The target is the Pvc16 N-terminal domain-containing protein from Microscilla, possibly just one domain of the full protein.

Target sequence: MIASVLKIIRDDLAEFLNSQFVQDQLKVLVDKLMLLNGKSTIDGTNNQLVITLLDIQQERDVQHSRTSDLAQPYYLNLLLLFSAYEKEEDRQPEGYLRTWEYLNAVIHFFQRYPVFTPQTHNELPEGIEYLKFDLTTEDLRENSFIWTMTGAKHAPSVLYKVRSLPIGDYLTQRVSRIVNGVSVL

Starting binder, a minibinder of 91 residues: SPIAELLAKMSNEEILAFAEQVIDRYQRYRKGEVDLSPEQKRRFVEVARALIEEFKKRLLYEKDFMTKRAMKSSIELLERALKAQEEEEAN

Predicted starting complex, target first:
């Protein structure tokens, strides 16, 4: 479930960002920022966007379990750190600004496409009805704590909360359409 | 065909919603939640093929990332459903 969600986000962003930054050879990765031996996972050979999962909360909402089936929906809450890194081996003067261009594109992507659904993403795991992406802003204290948790040096970054919405709200929206136009089934 | 002409007039929102209903009904049939007559199965095949062709046409010119993603996802699900129906009829 969690690994599939992270892969979906990685693959969409990789496709979108490489269409925006055609010649940057930007690598989009899901990884931790530091190994147990104290080495960084960032090797400086490419421009990179790294997606790091910081926290998970699973909520079960028994108030929404009104189906005849025994399966209950999962309410998945992920805290994702998106951090950007310039290629270091041929460092360019504007490389730092370029990392913020990558992050700005991430922000614009989720502003425009804040919800993933089974219609857009048929690979969503069973029990996840949709994912909603909210930019999370933290004060400087919270940002310091986050970077301490990673064990890595501070880098350009943004923080997103990813949420599952209740099944009832989604089903109501789906049921309200279209059968009037073509009733051939 | 009449189906192809009808689909061509639909907006992206309308055709994506229609495809979702078609896919959902066939998936429910496969789960045993609804039944389909032989005529309804034949009609499903016609509609599914028309949807795939219309989405392929629209993908040539569509620029919106998530609209393209939804059309590609619909094609994949419709193709899986058509394959399942062909295998059922072969048995």
């Amino acid at each position: 479930m969690i690994a599939s969600v992270l892969k979906i986000i990685r693959d969409d962003l990789a496709e979108f960002l490489n269409s925006q930054f055609v010649q940057d050879q930007l690598k989009v990765l899901v990884d931790k920022l530091m190994l147990l031996n104290g080495k960084s996972t960032i090797d400086g050979t490419n421009n990179q966007l790294v997606i790091t999962l910081l926290d998970i909360q699973q909520e079960r909402d028994v108030q929404h379990s009104r189906t005849s089936d025994l399966a209950q929906p999962y309410y998945l809450n992920l805290l994702l750190l998106f951090s950007a890194y310039e290629k270091e081996e041929d460092r360019q003067p504007e490389g730092y600004l370029r990392t913020w261009e990558y992050l700005n594109a991430v922000i614009h992507f989720f502003q425009r496409y804040p919800v993933f659904t089974p219609q857009t993403h048929n690979e969503l795991p069973e029990g996840i009805e949709y994912l909603k992406f909210d930019l999370t802003t933290e004060d400087l204290r919270e940002n310091s704590f986050i970077w301490t948790m990673t064990g890595a040096k501070h880098a350009p970054s943004v923080l997103y909360k990813v949420r599952s919405l209740p099944i009832g709200d989604y089903l109501t929206q789906r049921v309200s359409r279209i059968v009037n136009g073509v009733s051939v089934l | 065909s009449p189906i192809a002409e009808l689909l061509a007039k639909m907006s992206n929102e309308e055709i994506l919603a229609f495809a979702e209903q078609v896919i959902d009904r066939y998936q429910r049939y496969r789960k045993g939640e609804v039944d389909l007559s032989p005529e309804q199965k034949r009609r499903f095949v016609e509609v599914a093929r028309a949807l795939i062709e219309e989405f392929k046409k629209r993908l040539l010119y569509e620029k919106d990332f998530m609209t393209k993603r939804a059309m590609k996802s619909s094609i994949e699900l419709l193709e899986r459903a058509l394959k399942a129906q062909e295998e059922e009829e072969a048995n």

The site on the target includes a helical patch (Asp12, Glu15, Phe16, Phe109, Arg112), the loop from Tyr113 to Glu123, and a stretch near the C-terminus. The starting binder meets it with helices 2 and 4 and the loop leading into helix 4. All structures and outcomes here come from a structure prediction model, and none has been checked by experiment.

Each design adds mutations to the working design, the best one so far, and is compared with it. Mutated residues are always the binder's, and the partners they touch are the target's.

Problem: Ala17 in helix 2 rests on the target's Ile178. In helix 4, Ala70 rests on Thr120, and Ser73 hydrogen-bonds to Asn122 and the backbone of Gln119. Do A17D, A70G and S73N hurt predicted binding?

Solution: No, they help, and this becomes the working design. Asp17 hydrogen-bonds to Gln119, as binder Glu20 now does, while Gly70 only grazes the loop. Asn73 bonds to the backbone of Pro118, Gln119 and Asn122. Its amide probably suits this exposed backbone, though the three mutations share the credit.

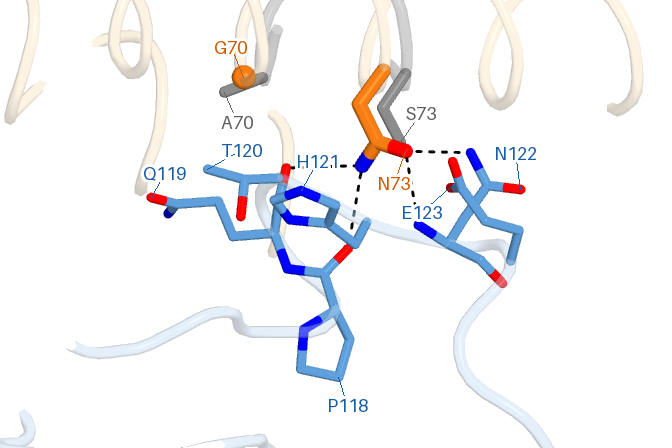
S73N and A70G beside the target's Pro118 to Glu123, with old side chains gray, new ones orange and target residues blue. Dashes in these pictures mark polar contacts in a single prediction; a bond that most other predictions lack is treated as absent in the text.

Problem: Asp17 bonds to Gln119, and Arg25, also in helix 2, to the backbone of Leu185. Arg69 in helix 4 forms salt bridges with Asp12 and Glu123. What would you expect from D17E, R25W and R69N?

Solution: Expect much weaker binding, as the model finds no convincing placement for the binder. Asparagine is short and neutral, so losing the bridges from position 69 is a plausible cause.

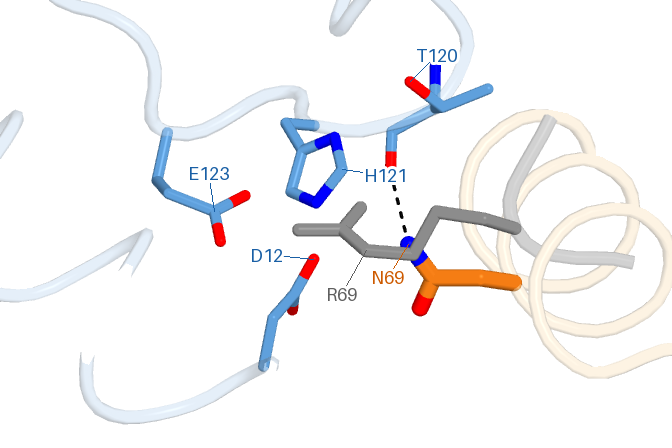
R69N with the target's Asp12, Thr120, His121 and Glu123.

Problem: Gln21 in helix 2 brushes Ser176 and Val179. Asp64, in the loop, pairs with Arg112 and bonds to Tyr113. Phe65 in helix 4 sits against Asp12, Glu15, Phe16, Phe109 and Tyr113. What is the expected affinity change for Q21A, D64E and F65W?

Solution: A decrease. Ala21 hardly reaches Ile178, and Glu64 keeps aspartate's contacts. Trp65 loses Glu15 and the backbone hydrogen bond to Tyr113, suggesting that the larger ring fits this pocket less well.

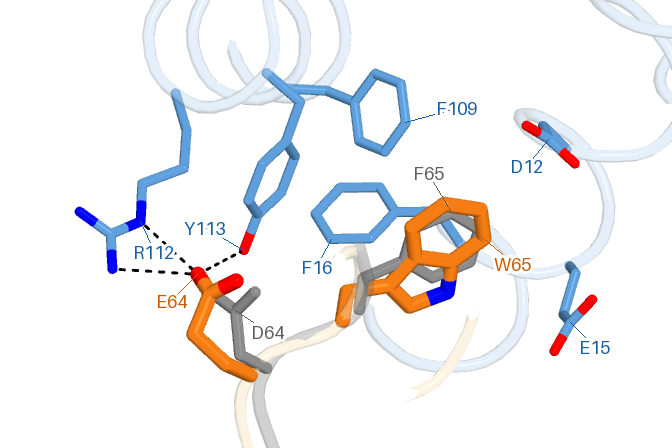
F65W and D64E with the target's Asp12, Glu15, Phe16, Phe109, Arg112 and Tyr113.

Problem: Arg43 in helix 3 lies against Val184, while Asp64 and Arg69 hold their salt bridges. Do R43K, D64T and R69P hurt predicted binding?

Solution: Yes, badly, and no reliable complex emerges. Neither threonine nor proline carries the charge its predecessor used, and proline may also distort helix 4.

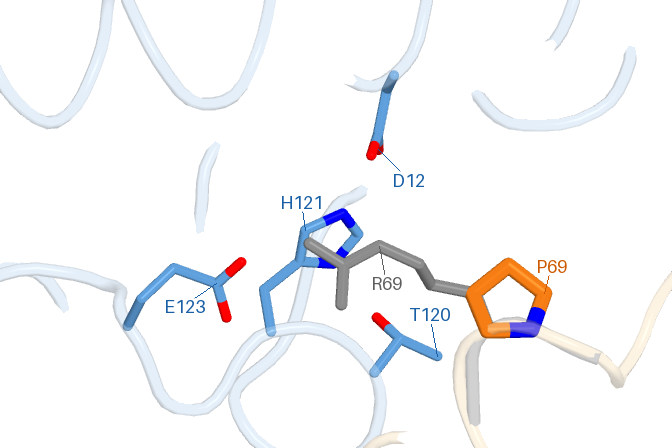
R69P laid onto the earlier design's pose, near the target's Asp12, Thr120, His121 and Glu123.

Problem: Glu13 in helix 2 has no lasting partner, Leu36 in a loop touches Leu185, and Lys72 in helix 4 pairs with Glu15. What would you expect from E13Q, L36F and K72R?

Solution: Expect stronger binding, probably, and these mutations join the working design. Gln13 gains a hydrogen bond to Gln119, and Arg72 keeps the salt bridge to Glu15. Phe36 has no steady partner, and binder Phe44 also lets go of Leu185, so that terminal contact looks dispensable. The new bond may explain the gain, but it is not tested alone.

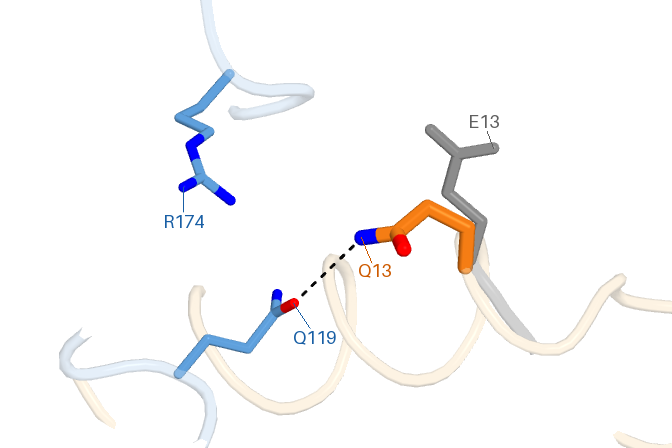
E13Q with the target's Gln119 and Arg174.

Problem: Val22 in helix 2 makes no steady contact. Asn73 grips the backbone of Pro118, Gln119 and Asn122, and Glu76 in helix 4 skims Asn122. What is the expected affinity change for V22L, N73T and E76N?

Solution: A decrease. Leu22 and Asn76 find no regular partner. Thr73 bonds to the backbone of Thr120 but gives up asparagine's bonds, probably because its short hydroxyl side chain cannot span the loop as the amide does.

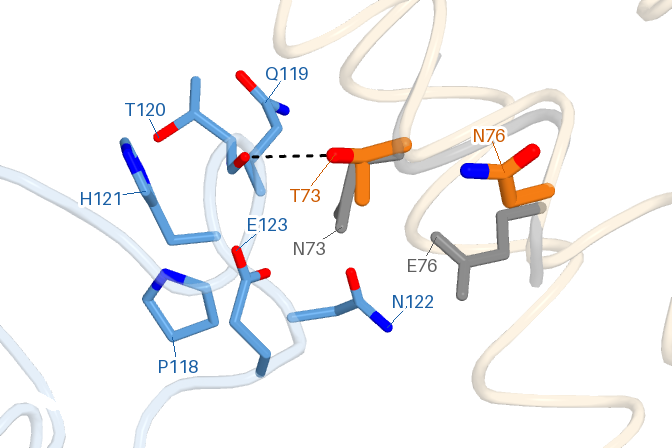
N73T and E76N beside the target's Pro118 to Glu123.

Problem: Leu6 in helix 1 has no stable target contact, Phe65 fills its pocket, and Leu77 in helix 4 leans on Asn122. Do L6K, F65W and L77F hurt predicted binding?

Solution: Yes, severely. Lys6 has no partner either, and Phe77 only brushes Asn122. Trp65 again loses Glu15, although it keeps the backbone bond to Tyr113. These modest contact changes do not explain so large a drop.

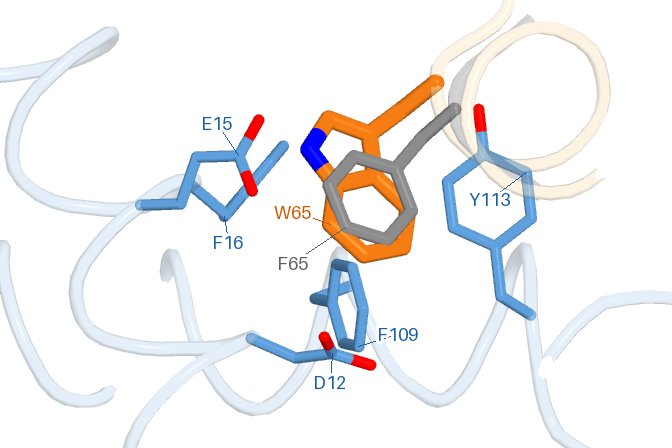
F65W among the target's Asp12, Glu15, Phe16, Phe109 and Tyr113.

Problem: Phe18 in helix 2 covers Ile178 and Val179, Arg43 grazes Ser183 and Val184, and Arg69 bridges Asp12 and Glu123. What would you expect from F18R, R43E and R69Q?

Solution: Expect far weaker binding, with no trustworthy pose. Arg18 would bring charge to a hydrophobic patch, and Gln69 would remove it from between acidic partners. Either could be costly.

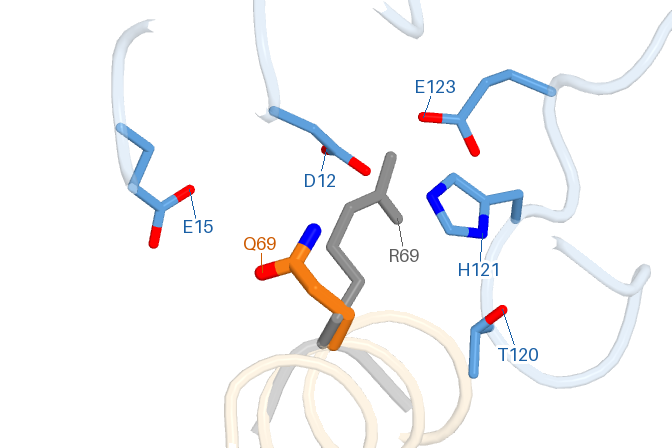
R69Q laid onto the earlier design's pose, near the target's Asp12, Glu15, Thr120, His121 and Glu123.

Problem: Leu6 has no regular partner, Phe18 covers Ile178 and Val179, and Gln21 lies along Val175, Ser176 and Val179. What is the expected affinity change for L6M, F18Y and Q21E?

Solution: None to speak of, so the working design stays. Met6 remains uninvolved, Tyr18 touches Val182 and Val184 instead, and Glu21 pairs with Arg174 while resting on Arg177. The target's C-terminal stretch seems to accept different arrangements, and a new salt bridge does not guarantee a gain.

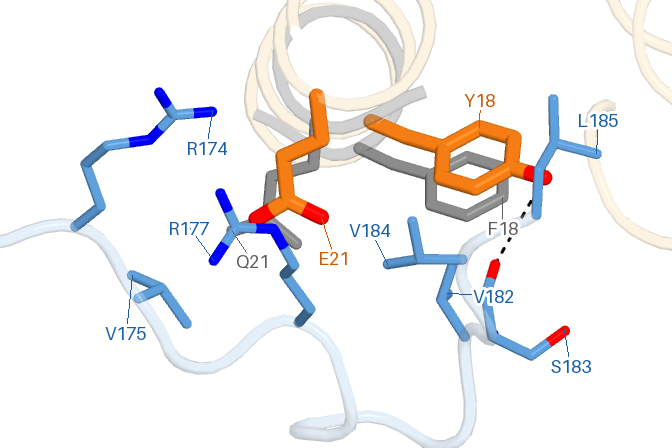
Q21E and F18Y with the target's Arg174, Val175, Arg177 and Val182 to Leu185.

Problem: Phe18 lies on Ile178 and Val179, Phe65 nestles beside Phe16 and Phe109, and Glu76 skims Asn122. What do F18I, F65Y and E76R do to predicted binding: do they hurt it?

Solution: Yes, greatly. Tyr65 hydrogen-bonds to Asp12 and Arg76 to Asn122, but Ile18 loses steady contact, Tyr65 lacks the backbone bond to Tyr113, and binder Asn73 drops a bond to Asn122. Making room for the hydroxyl may shift helix 4.

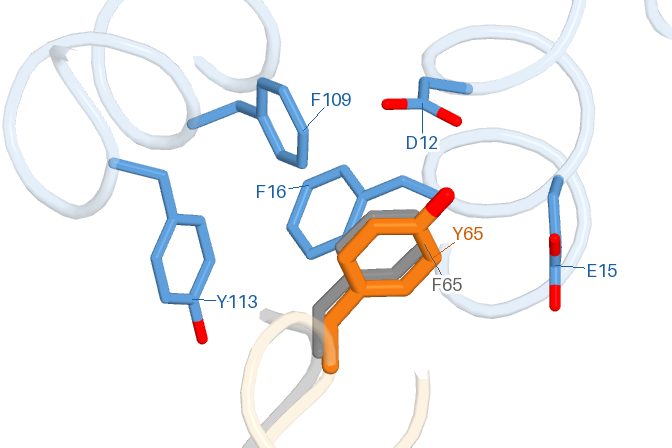
F65Y among the target's Asp12, Glu15, Phe16, Phe109 and Tyr113.

Problem: Asp64 holds Arg112 and Tyr113. In helix 4, Gly70 sits just off Gln119 and Thr120, and Arg80 just off Asn122. What would you expect from D64W, G70S and R80H?

Solution: Expect much weaker binding, with no dependable placement. Tryptophan cannot form the salt bridge to Arg112, a likely cost, and serine might crowd the target's loop.

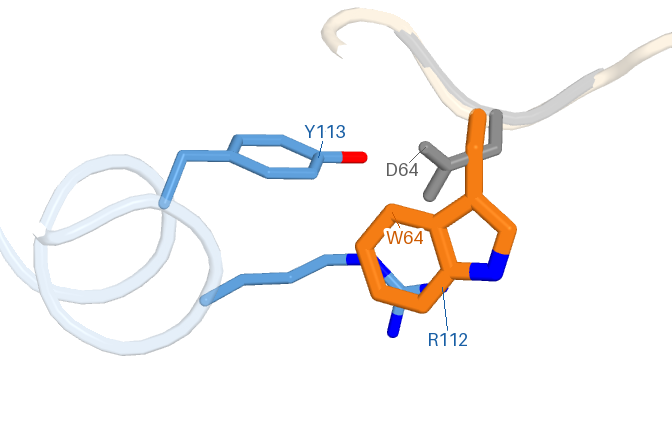
D64W laid onto the earlier design's pose, beside the target's Arg112 and Tyr113.

Problem: Arg43 and Val47, both in helix 3, lightly touch Val184, while Phe65 occupies its aromatic pocket. What is the expected affinity change for R43S, V47H and F65I?

Solution: A large decrease, and the model cannot settle on a complex. Since the other two positions contribute little contact, suspicion falls on Ile65, whose branched side chain probably cannot stand in for a flat ring.

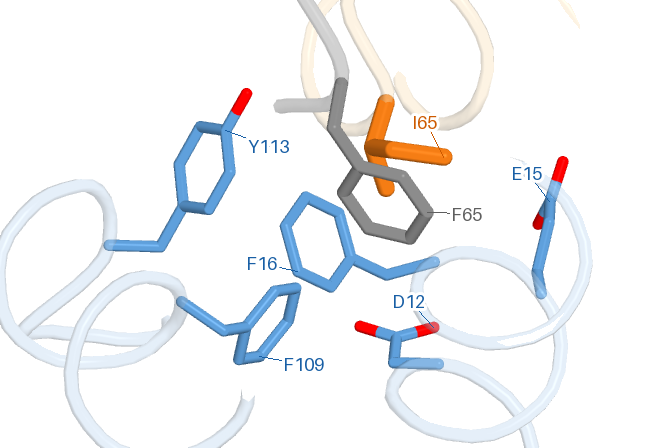
F65I with the target's Asp12, Glu15, Phe16, Phe109 and Tyr113.

Problem: Met10, in a loop, has no steady partner. Gln21 touches Val175, Ser176 and Val179, and Asn73 bonds along the target's loop. Do M10L, Q21E and N73T hurt predicted binding?

Solution: Yes, they do. Leu10 stays out of contact, and Glu21 retains only Val179, with no salt bridge this time. Thr73 again trades asparagine's bonds for the backbone of Thr120. Both threonine designs fall behind, which points to this position.

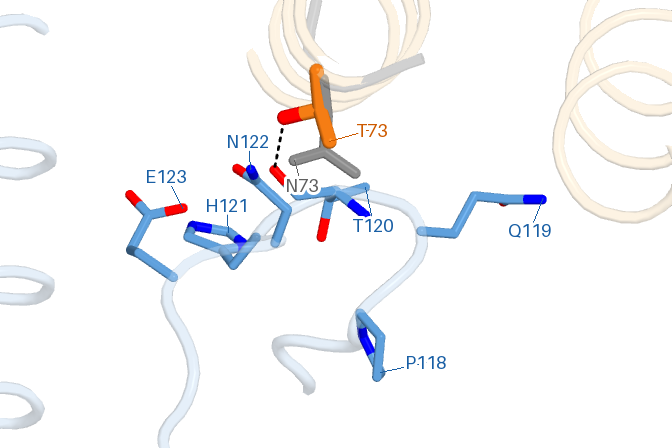
N73T beside the target's Pro118 to Glu123.

Problem: Phe18 rests on Ile178 and Val179, Phe65 on the pocket that includes Tyr113, and Leu77 on Asn122. What would you expect from F18M, F65M and L77F?

Solution: Expect far weaker binding. Met18 touches Val179 and Val182, but Met65 loses Tyr113 and Phe77 leaves Asn122. Binder Gln13, Asp17 and Glu20 all lose their bonds to Gln119, which binder Leu16 now contacts. A flexible chain in the pocket may let the whole binder shift.

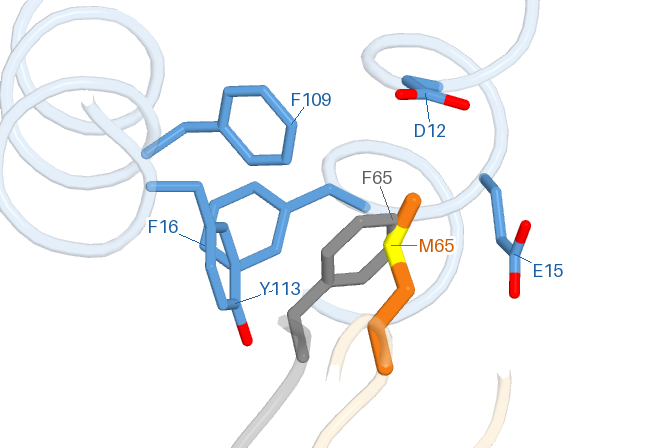
F65M among the target's Asp12, Glu15, Phe16, Phe109 and Tyr113.

Problem: Asp17 bonds to Gln119 and touches Val175, Asp64 pairs with Arg112, and Asn73 bonds to the loop's backbone. What is the expected affinity change for D17Y, D64A and N73L?

Solution: A large decrease, leaving no credible pose. Three polar anchors change together. Leucine is close to asparagine in size, but its side chain cannot hydrogen-bond, so it would probably leave the target's backbone groups unsatisfied.

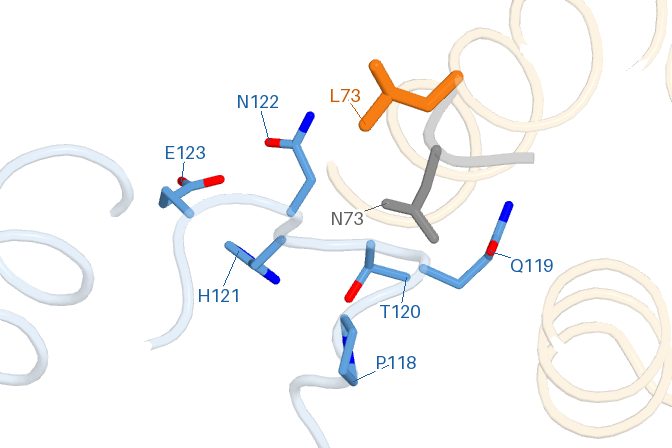
N73L with the target's Pro118 to Glu123.

Problem: Leu16 in helix 2 grazes Gln119, and Glu76 grazes Asn122. Met66 in helix 4 lies among Tyr113, Phe116, Thr120 and His121. Do L16V, M66R and E76Q hurt predicted binding?

Solution: Yes, heavily, and the binder's position becomes uncertain. The likeliest cause is Arg66, which would push a charge into a largely aromatic recess.

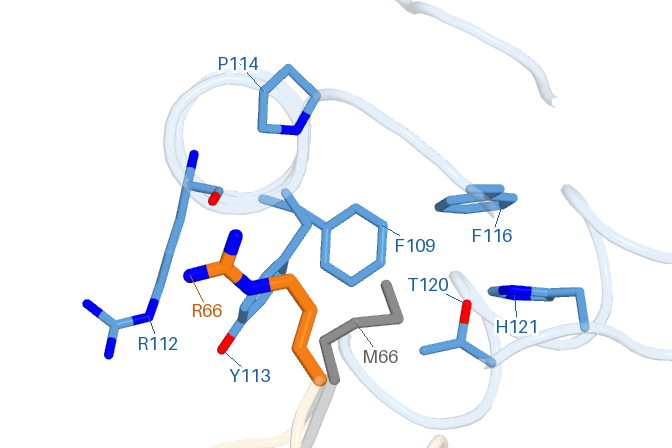
M66R laid onto the earlier design's pose, with the target's Phe109, Arg112, Tyr113, Pro114, Phe116, Thr120 and His121.

Problem: Met10 has no lasting contact, Asn73 bonds to the loop's backbone, and Leu77 leans on Asn122. What would you expect from M10D, N73D and L77P?

Solution: Expect much weaker binding, with no convincing complex. Aspartate lacks the amide hydrogens that asparagine can donate to backbone carbonyls, and proline may break helix 4. Their effects cannot be separated.

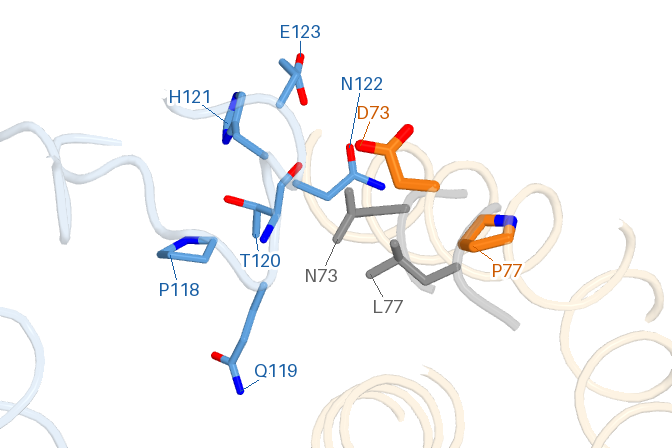
N73D and L77P beside the target's Pro118 to Glu123.

The best design overall carries A17D, A70G and S73N together with E13Q, L36F and K72R. It is predicted to bind far better than the starting binder, and its interface is modelled with confidence.

Final sequence: SPIAELLAKMSNQEILDFAEQVIDRYQRYRKGEVDFSPEQKRRFVEVARALIEEFKKRLLYEKDFMTKRGMRNSIELLERALKAQEEEEAN

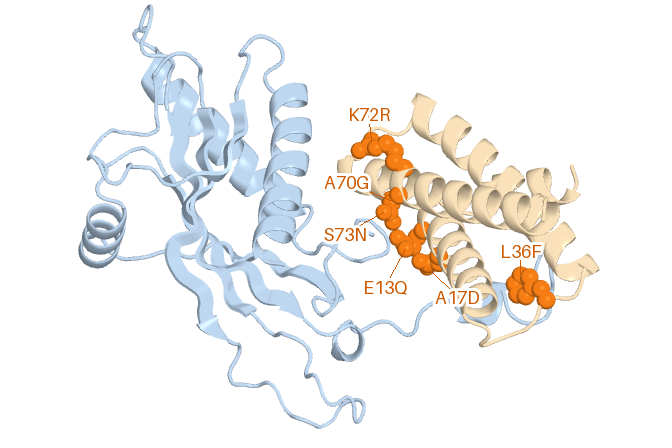
The whole final complex, with the target pale blue, the binder pale orange and side chains that differ from the start as orange spheres.

So what does this target want? Mutations always come in threes here, so each preference is an inference. The predictions favor an interface carried by helix 4 and the loop before it. Binder position 65 takes phenylalanine against the target's Phe16, Phe109 and Tyr113, with nonpolar Met66 beside it. Around them, charges are matched: binder Asp64 to Arg112, Arg69 to Asp12 and Glu123, and Arg72 to Glu15. Position 73 takes asparagine to bond with the target's loop backbone, flanked by a small residue at 70 and leucine at 77.

On helix 2, the predictions favor polar side chains at 13, 17 and 20 around the target's Gln119, and an aromatic ring at 18 against its hydrophobic C-terminal stretch. They disfavor every replacement tried for Phe65 or Asn73, loss of charge at 64 or 69, arginine at 18 or 66, and proline in helix 4.